Scientist: What surface does this nanobody cover on its target, a nucleotidyltransferase domain-containing protein from Candidatus Desantisbacteria?

Colleague: A patch of helices, loops and strand that mixes aromatic, aliphatic and charged side chains. All the structures and binding effects here are computed, not measured.

Scientist: The target sequence is: MKLFEEWQDRNEQGAKILKRCKAVLCDIVPNAELILYGSSARGKIDHESDIDILVLVNTLVDWNLTDTIRNAIYDISLEENVVISTIIREKSLWMSPDYCLLPLYQNINREGVMVK

The starting binder, our first parent sequence, is: EVQLVESGGGLVQAGDSLRLSCTASGRTLNDYFMAWFRQAPGKEREFVSVIEMSGGNTDYADSVRGRFSISADSAKNTVYLQMNSLKPEDTAVYYCAVIPDYIPGVGLLSRVYFHWGQGTQVTVSS

Computed backbone of the complex, before any changes:
């Protein structure tokens, strides 16, 4: 994964948005991990394309948690005038053998930015 | 409580068509993906098809592509599976399932889905 501090130096406004997302997520689920991936992680945040984020949690992902996270991120997306595409997974599931061979997992592991 | 109820199963001849329905109650599923899985006797549940309820994006297992068609009616909170050119190999219990986001590859795995219906039997005789 890439260092957040280096990505942030090129993406000050994007880093503010992602830090805001991280703060809200940690209020919902302590120790939530937020990873930026996709084109925004490779370059700069662009209002014409989605901001792709992966949310990893250490608890069961059910209806209530999914809705709570999605609503919170959607509110930020409206206020910041960006589109945020969110994947939510249990960390143990994401780290399992079924995921490790996926192109998406490998791309995130190579190019992703863990938000601090 | 969320409930998923499948219907439309039955006994048919090879070459026939059937249409399955799965209706959700207890919440709207507009922001979710709904999938069909099937399980033949002695086998693991296998992925059949998935649809994004609001966006209409779909995916299919190779074994049913071109023969089966998934569709959604968001107003009725219902997903359909149109099954054409049925074969004896399609004999199974068909289940609907829900996932908040679909990732090709892992979306084939039943264990990533977090809510399931009770199933409806489809039997195709030769």
């Amino acid at each position: 994964m890439k260092l957040f501090e280096e990505w942030q130096d090129r993406n000050e406004q994007g880093a503010k948005i992602l830090k805001r997302c991280k703060a809200v997520l940690c209020d919902i689920v302590p120790n939530a991990e937020l990873i930026l991936y996709g084109s925004s992680a490779r370059g700069k945040i662009d209002h014409e394309s989605d901001i792709d984020i992966l949310v990893l949690v250490n608890t069961l992902v059910d209806w209530n948690l999914t809705d709570t996270i999605r609503n919170a991120i959607y509110d930020i997306s409206l206020e910041e005038n960006v589109v945020i595409s969110t994947i939510i997974r249990e960390k143990s599931l994401w780290m399992s053998p079924d995921y490790c061979l996926l192109p998406l997992y490998q791309n995130i592991n190579r190019e992703g930015v863990m938000v601090k | 409580e969320v409930q998923l109820v499948e219907s439309g199963g039955g006994l048919v001849q090879a070459g026939d068509s059937l249409r399955l329905s799965c209706t959700a109650s207890g919440r709207t599923l507009n922001d979710y993906f709904m999938a069909w899985f099937r399980q033949a006797p002695g086998k693991e549940r296998e992925f059949v098809s998935v649809i994004e309820m609001s966006g209409g994006n779909t995916d299919y297992a190779d074994s049913v592509r071109g023969r089966f068609s998934i569709s959604a009616d968001s107003a009725k909170n219902t997903v359909y599976l149109q099954m054409n050119s049925l074969k004896p190999e399609d004999t199974a219990v068909y289940y609907c399932a829900v996932i908040p986001d679909y990732i090709p590859g892992v979306g084939l795995l039943s264990r990533v889905y977090f809510h399931w219906g009770q199933g409806t039997q489809v039997t195709v005789s030769s």

Numbering is sequential along each chain, with no antibody scheme. Is the Val98Phe+Arg111Leu variant an improvement?

Colleague: No, it's predicted to be a big step backward. In the parent's CDR3, Val98 rests against target Trp63, while Arg111 hydrogen-bonds to target Ser96 and forms a salt bridge with target Asp98. The variant has no reliable pose. Added bulk or lost charge could be responsible.

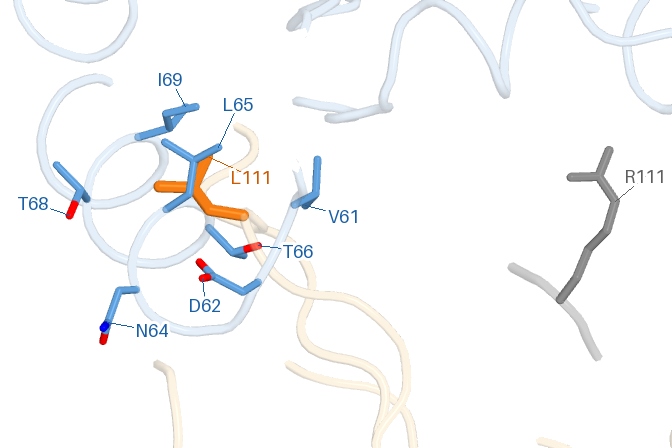
Arg111Leu overlaid on the parent's pose near target Val61, Asp62 and Thr66, with the old side chain gray, the new one orange and target residues blue. The close-ups each come from a single predicted structure, whose polar contacts are dashed; the description keeps to bonds found in a majority of the models.

Scientist: What's the verdict on Pro100Leu?

Colleague: Very unfavourable, with much weaker predicted binding. CDR3's Pro100 lies against target Thr66, and its backbone hydrogen-bonds to target Arg70. Leucine yields no dependable pose, perhaps because it is bulkier and leaves the loop less constrained.

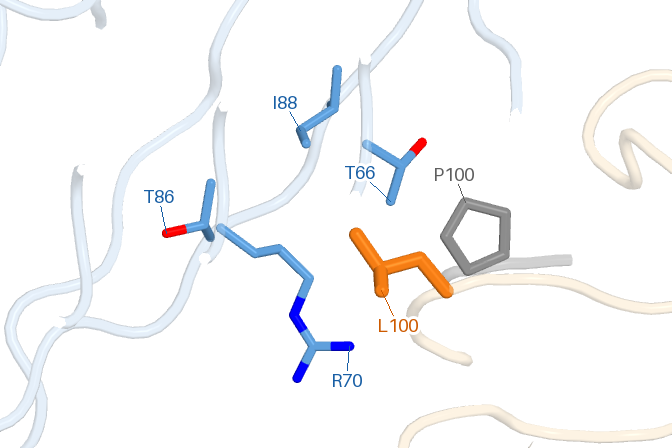
Pro100Leu with target Thr66, Arg70, Thr86 and Ile88.

Scientist: I'm deciding whether to order Thr28Ser. Does it bind better or worse?

Colleague: Neither, it's predicted to be about the same. Neither side chain at this CDR1 position makes lasting contact with the target, so the parent keeps threonine.

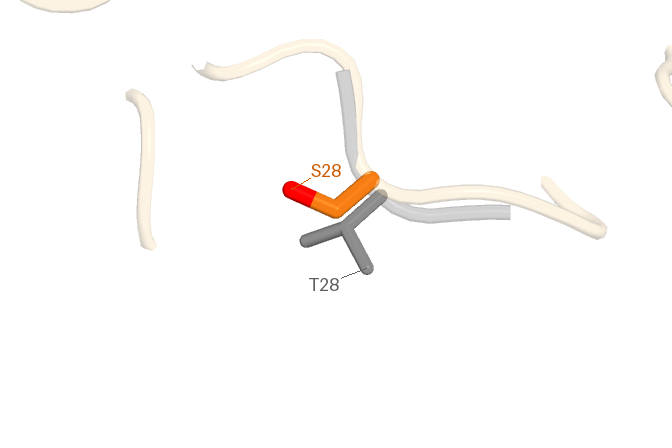
Thr28Ser, with no target residue close enough to draw.

Scientist: Would Tyr32Leu bind less well than the parent sequence?

Colleague: Yes, less well in the model. CDR1's Tyr32 sits against target Trp63 and Thr66 and hydrogen-bonds to target Asp67. Leucine, lacking the ring and hydroxyl, keeps only Trp63. Binder Asp101 also loses its backbone hydrogen bond to target Arg89.

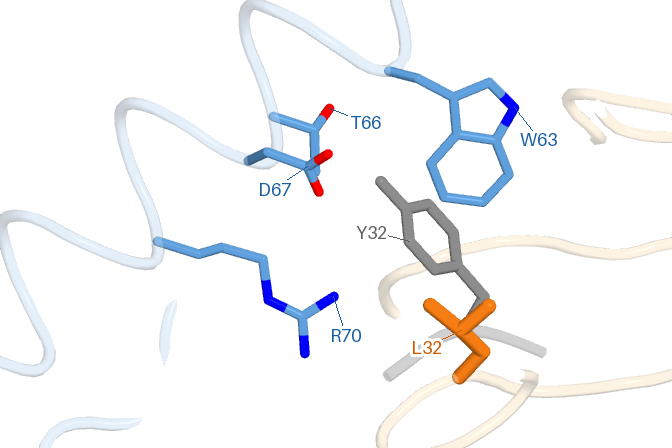
Tyr32Leu with target Trp63, Thr66, Asp67 and Arg70.

Scientist: Does Tyr32Ala+Phe114Met improve on the parent?

Colleague: No, it's a predicted step backward. Alanine, like leucine, retains only target Trp63. In CDR3, methionine preserves Phe114's contacts with target Val61, Asp62 and Trp63. That makes the missing tyrosine the likelier cause, though the replacements come together.

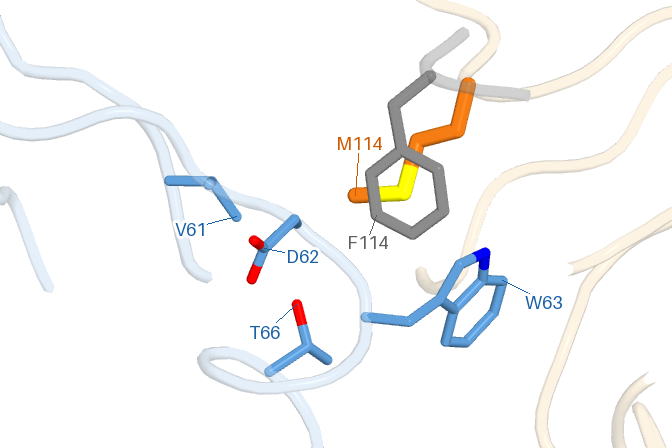
Phe114Met with target Val61, Asp62, Trp63 and Thr66.

Scientist: What's the verdict on Asp31Gly+Leu108Tyr?

Colleague: Favourable: predicted binding improves, and this becomes the parent sequence. CDR1 position 31 hydrogen-bonds to target Arg70 through its backbone, which glycine still does. CDR3 position 108 has no persistent target contact before or after. The contacts don't explain the gain, and neither replacement can be credited alone.

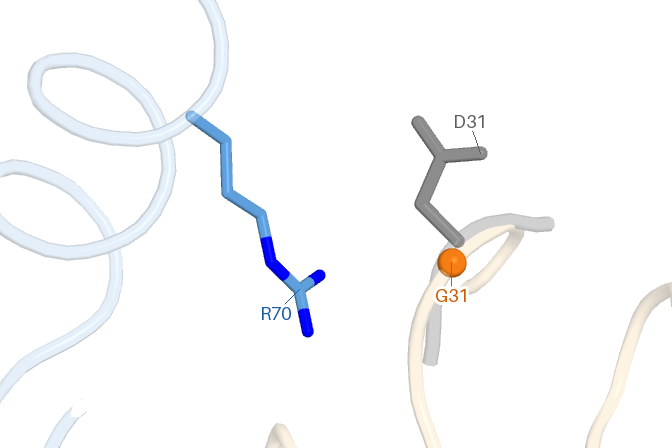
Asp31Gly with target Arg70.

Scientist: If I order Val98Ile+Ile103Ala, should I expect better or worse binding?

Colleague: Much worse; predicted binding drops sharply. Binder Val98 touches target Trp63, and CDR3's Ile103 touches target Ile87. The variant has no trustworthy pose. Isoleucine may crowd the first spot, or alanine may leave a hydrophobic gap at the second.

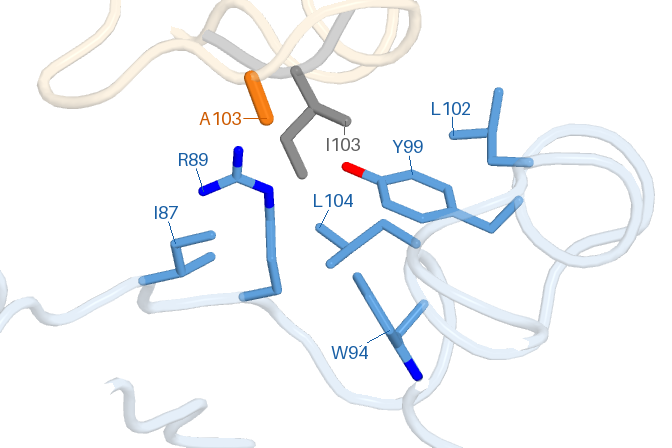
Ile103Ala with target Ile87, Arg89, Tyr99, Leu102 and Leu104.

Scientist: Would Arg111Pro bind less well?

Colleague: Yes, far less well by prediction. The parent's Arg111 forms a salt bridge with target Asp98, and with proline no convincing pose emerges. Proline removes the positive charge and restricts the backbone, and either could matter.

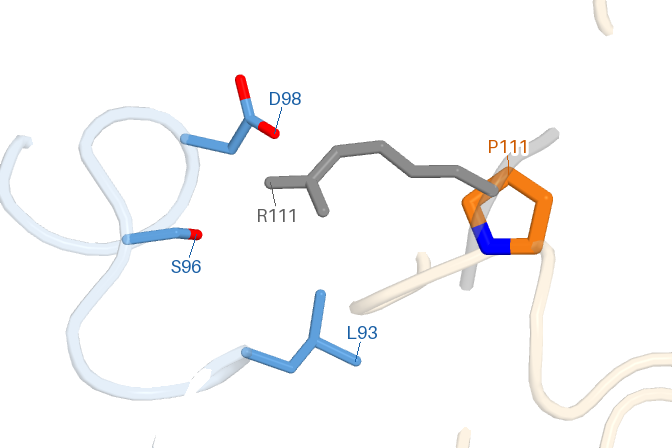
Arg111Pro overlaid on the parent's pose, with target Leu93, Ser96 and Asp98.

Scientist: Is Asp101Ser+Leu109Arg an improvement?

Colleague: No, the model makes it a step backward. In this parent, CDR3's Asp101 forms salt bridges with target Arg70 and Arg89. Serine offers only hydrogen bonds, to target Arg70 and the Thr86 backbone. Arginine at 109 keeps leucine's contact with target Asp98 and adds a hydrogen bond to its backbone, which may not repay the lost charge pairing.

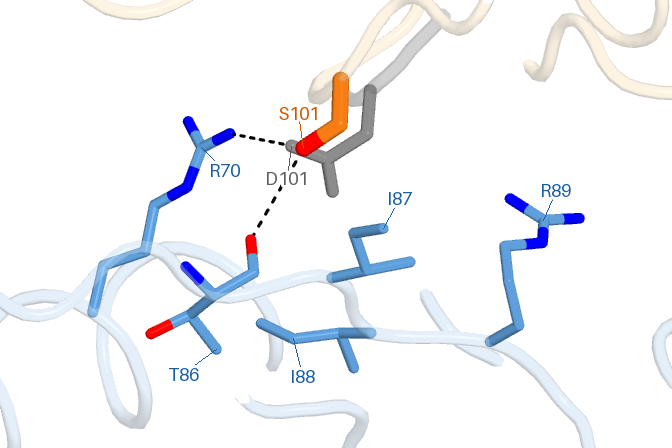
Asp101Ser with target Arg70, Thr86, Ile87 and Arg89.

Scientist: And the verdict on Ile99Ser?

Colleague: Favourable, with stronger predicted binding, so it joins the parent sequence. Both side chains only graze target Arg89. Elsewhere, binder His115 gains a hydrogen bond to target Trp63 and binder Arg111 meets target Leu93, although binder Asp101 loses its salt bridge to target Arg70. The smaller, polar residue may let CDR3 settle differently.

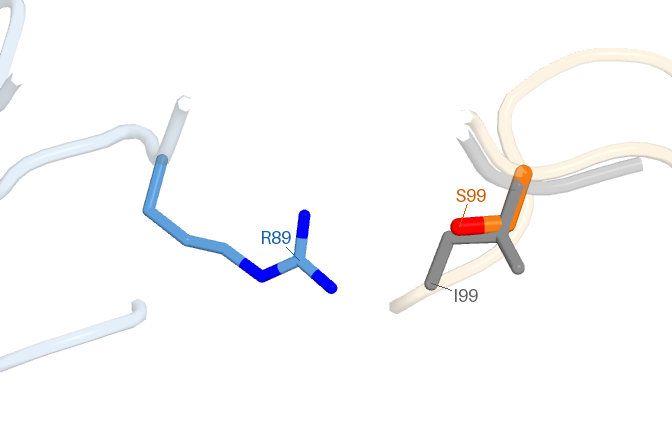
Ile99Ser with target Arg89.

Scientist: Suppose I order Tyr108His+His115Val. Better or worse?

Colleague: Far worse; computed binding falls steeply. Binder Tyr108 only brushes target Asp98, and histidine there has no consistent contact. Valine at CDR3 position 115 still touches target Trp63 but cannot make histidine's hydrogen bond. That loss may contribute, though no variant isolates it.

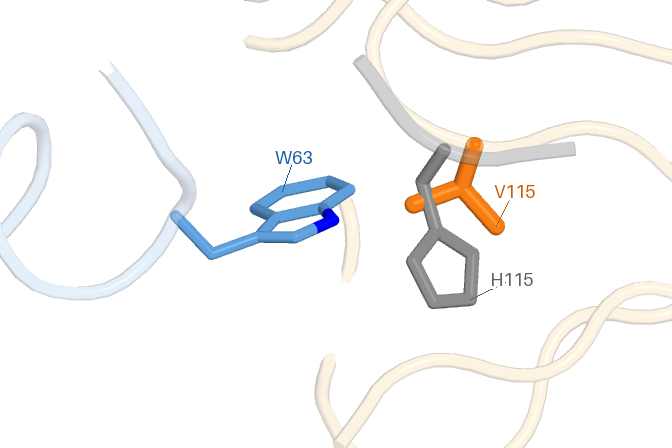
His115Val with target Trp63.

Scientist: Would Gly105Pro+Val106Ile bind less well than the parent?

Colleague: Yes, it's expected to. In CDR3, proline makes fuller contact with target Leu102 than glycine does. Isoleucine keeps valine's contacts with target Tyr99 and Leu102 but loses target Asp98. This stretch of loop may take poorly to added stiffness or bulk.

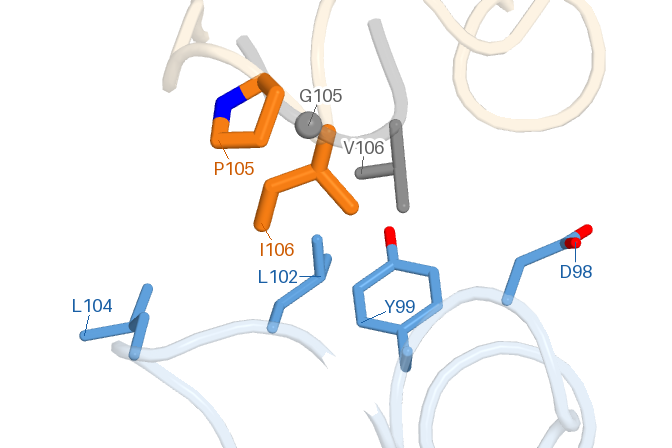
Gly105Pro+Val106Ile with target Asp98, Tyr99, Leu102 and Leu104.

Scientist: Is Val98Phe+His115Tyr an improvement?

Colleague: No, it's a major predicted setback. Both parent residues lie against target Trp63, with His115 also hydrogen-bonding to it. The variant finds no credible pose, possibly because the larger rings crowd that tryptophan.

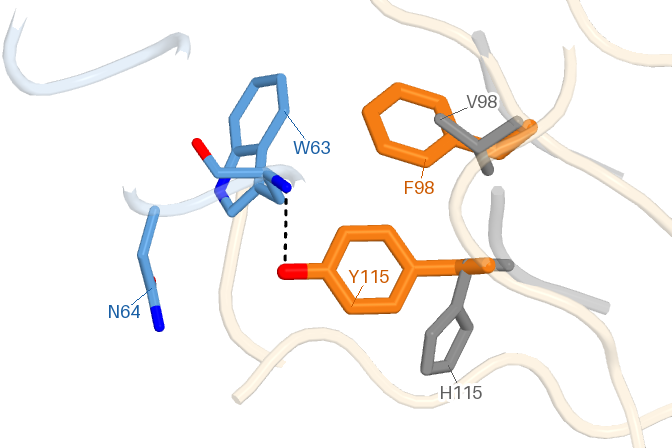
Val98Phe+His115Tyr with target Trp63 and Asn64.

Scientist: What's the verdict on Met34Val+Glu52Gly?

Colleague: Favourable: modelled binding improves, and both replacements enter the parent sequence. Neither position, in CDR1 and CDR2 respectively, holds a target contact before or after. Binder Arg27 gains a hydrogen bond to target Asn64, while binder Leu29 eases away from target Trp63. The effect is presumably indirect, perhaps through loop positioning.

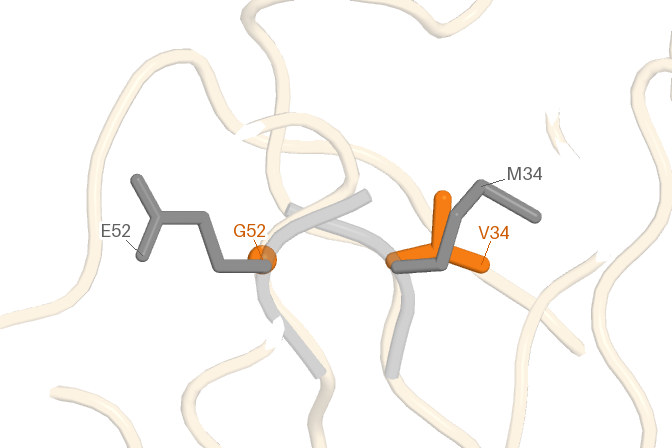
Met34Val+Glu52Gly, with no target residue near enough to draw.

Scientist: I'm considering ordering Pro100Ala+Arg111His. Better or worse?

Colleague: Worse; predicted binding drops. Alanine preserves the backbone hydrogen bond to target Arg70. Histidine still touches target Leu93 but loses arginine's links to target Ser96 and Asp98, plausibly because it is shorter and mostly uncharged. Losing proline's rigidity could also contribute.

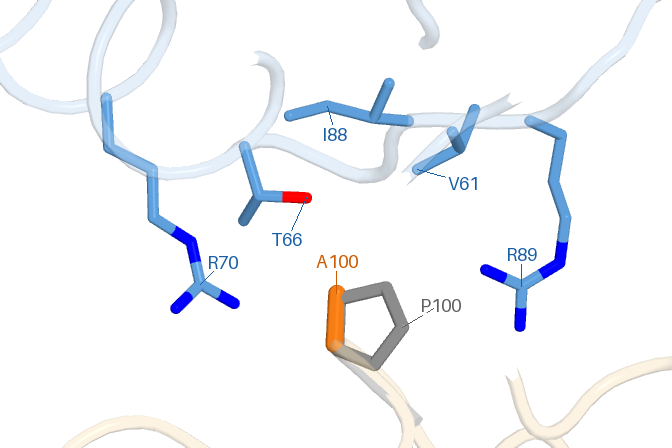
Pro100Ala with target Thr66, Arg70, Ile88 and Arg89.

Scientist: Would Arg27Trp+Val98Tyr bind less well?

Colleague: Yes, much less well in the model. Tryptophan in CDR1 keeps contact with target Trp63 but gives up arginine's hydrogen bond to target Asn64 and salt bridge with target Asp67. Binder Tyr98 adds a hydrogen bond to Trp63, yet binder Tyr32 and Arg111 lose their polar links. The added bulk may disturb the wider interface.

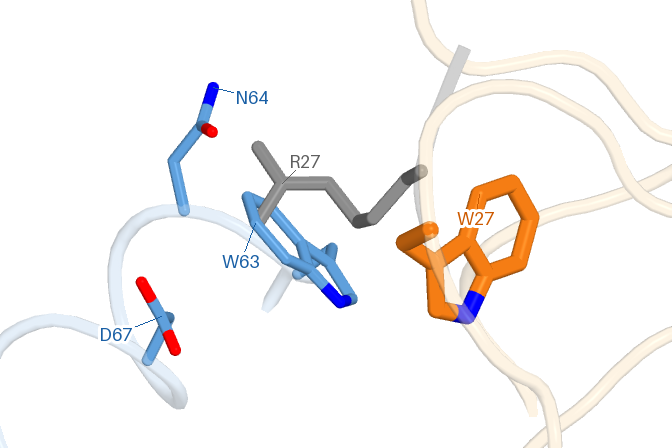
Arg27Trp with target Trp63, Asn64 and Asp67.

Scientist: Does Leu29Pro improve on the parent?

Colleague: No, it's predicted to be a step backward. Both residues only skim target Trp63, but binder His115 loses its hydrogen bond there. Proline may reshape CDR1 and disturb its neighbours.

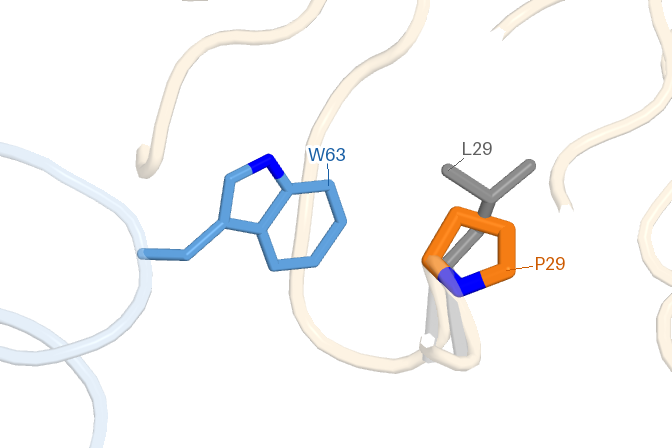
Leu29Pro with target Trp63.

Scientist: Which design is best overall?

Colleague: The one carrying Asp31Gly+Met34Val+Glu52Gly+Ile99Ser+Leu108Tyr. It is predicted to bind far better than the start, with a confidently modelled interface.

Its sequence is: EVQLVESGGGLVQAGDSLRLSCTASGRTLNGYFVAWFRQAPGKEREFVSVIGMSGGNTDYADSVRGRFSISADSAKNTVYLQMNSLKPEDTAVYYCAVSPDYIPGVGYLSRVYFHWGQGTQVTVSS

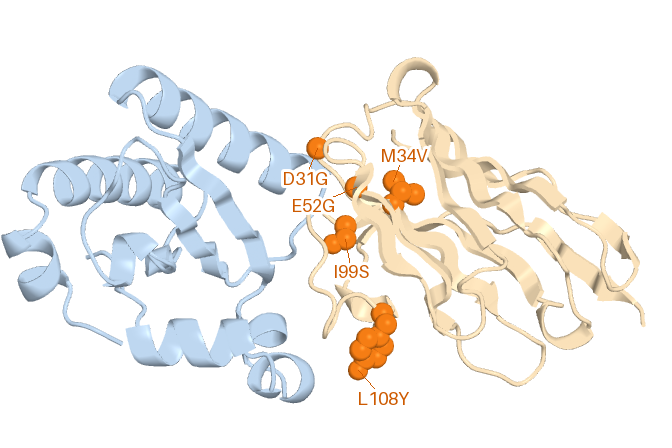
The final complex, with the target pale blue, the binder pale orange and side chains that differ from the start as orange spheres.

Scientist: So what does this target want from a binder?

Colleague: The predictions favor surrounding target Trp63 with binder Val2, Arg27, Tyr32, Val98, Phe114 and His115. They favor complementary charges too: binder Arg27 for target Asp67, binder Asp101 for target Arg89, and binder Arg111 for target Asp98. Binder Tyr32 supplies a ring and a hydroxyl, the backbone at 31 and 100 engages target Arg70, and hydrophobic Ile103, Val106 and Val112 cover target Tyr99 and Leu102.

They argue against removing those charges, replacing Tyr32 or Pro100, or putting proline at 29 or 111. Every variant enlarging Val98 or replacing His115 also fares much worse, though always alongside another replacement. The predicted gains come from positions whose side chains make little or no target contact, so the models favor keeping the contacting side chains and varying those around them.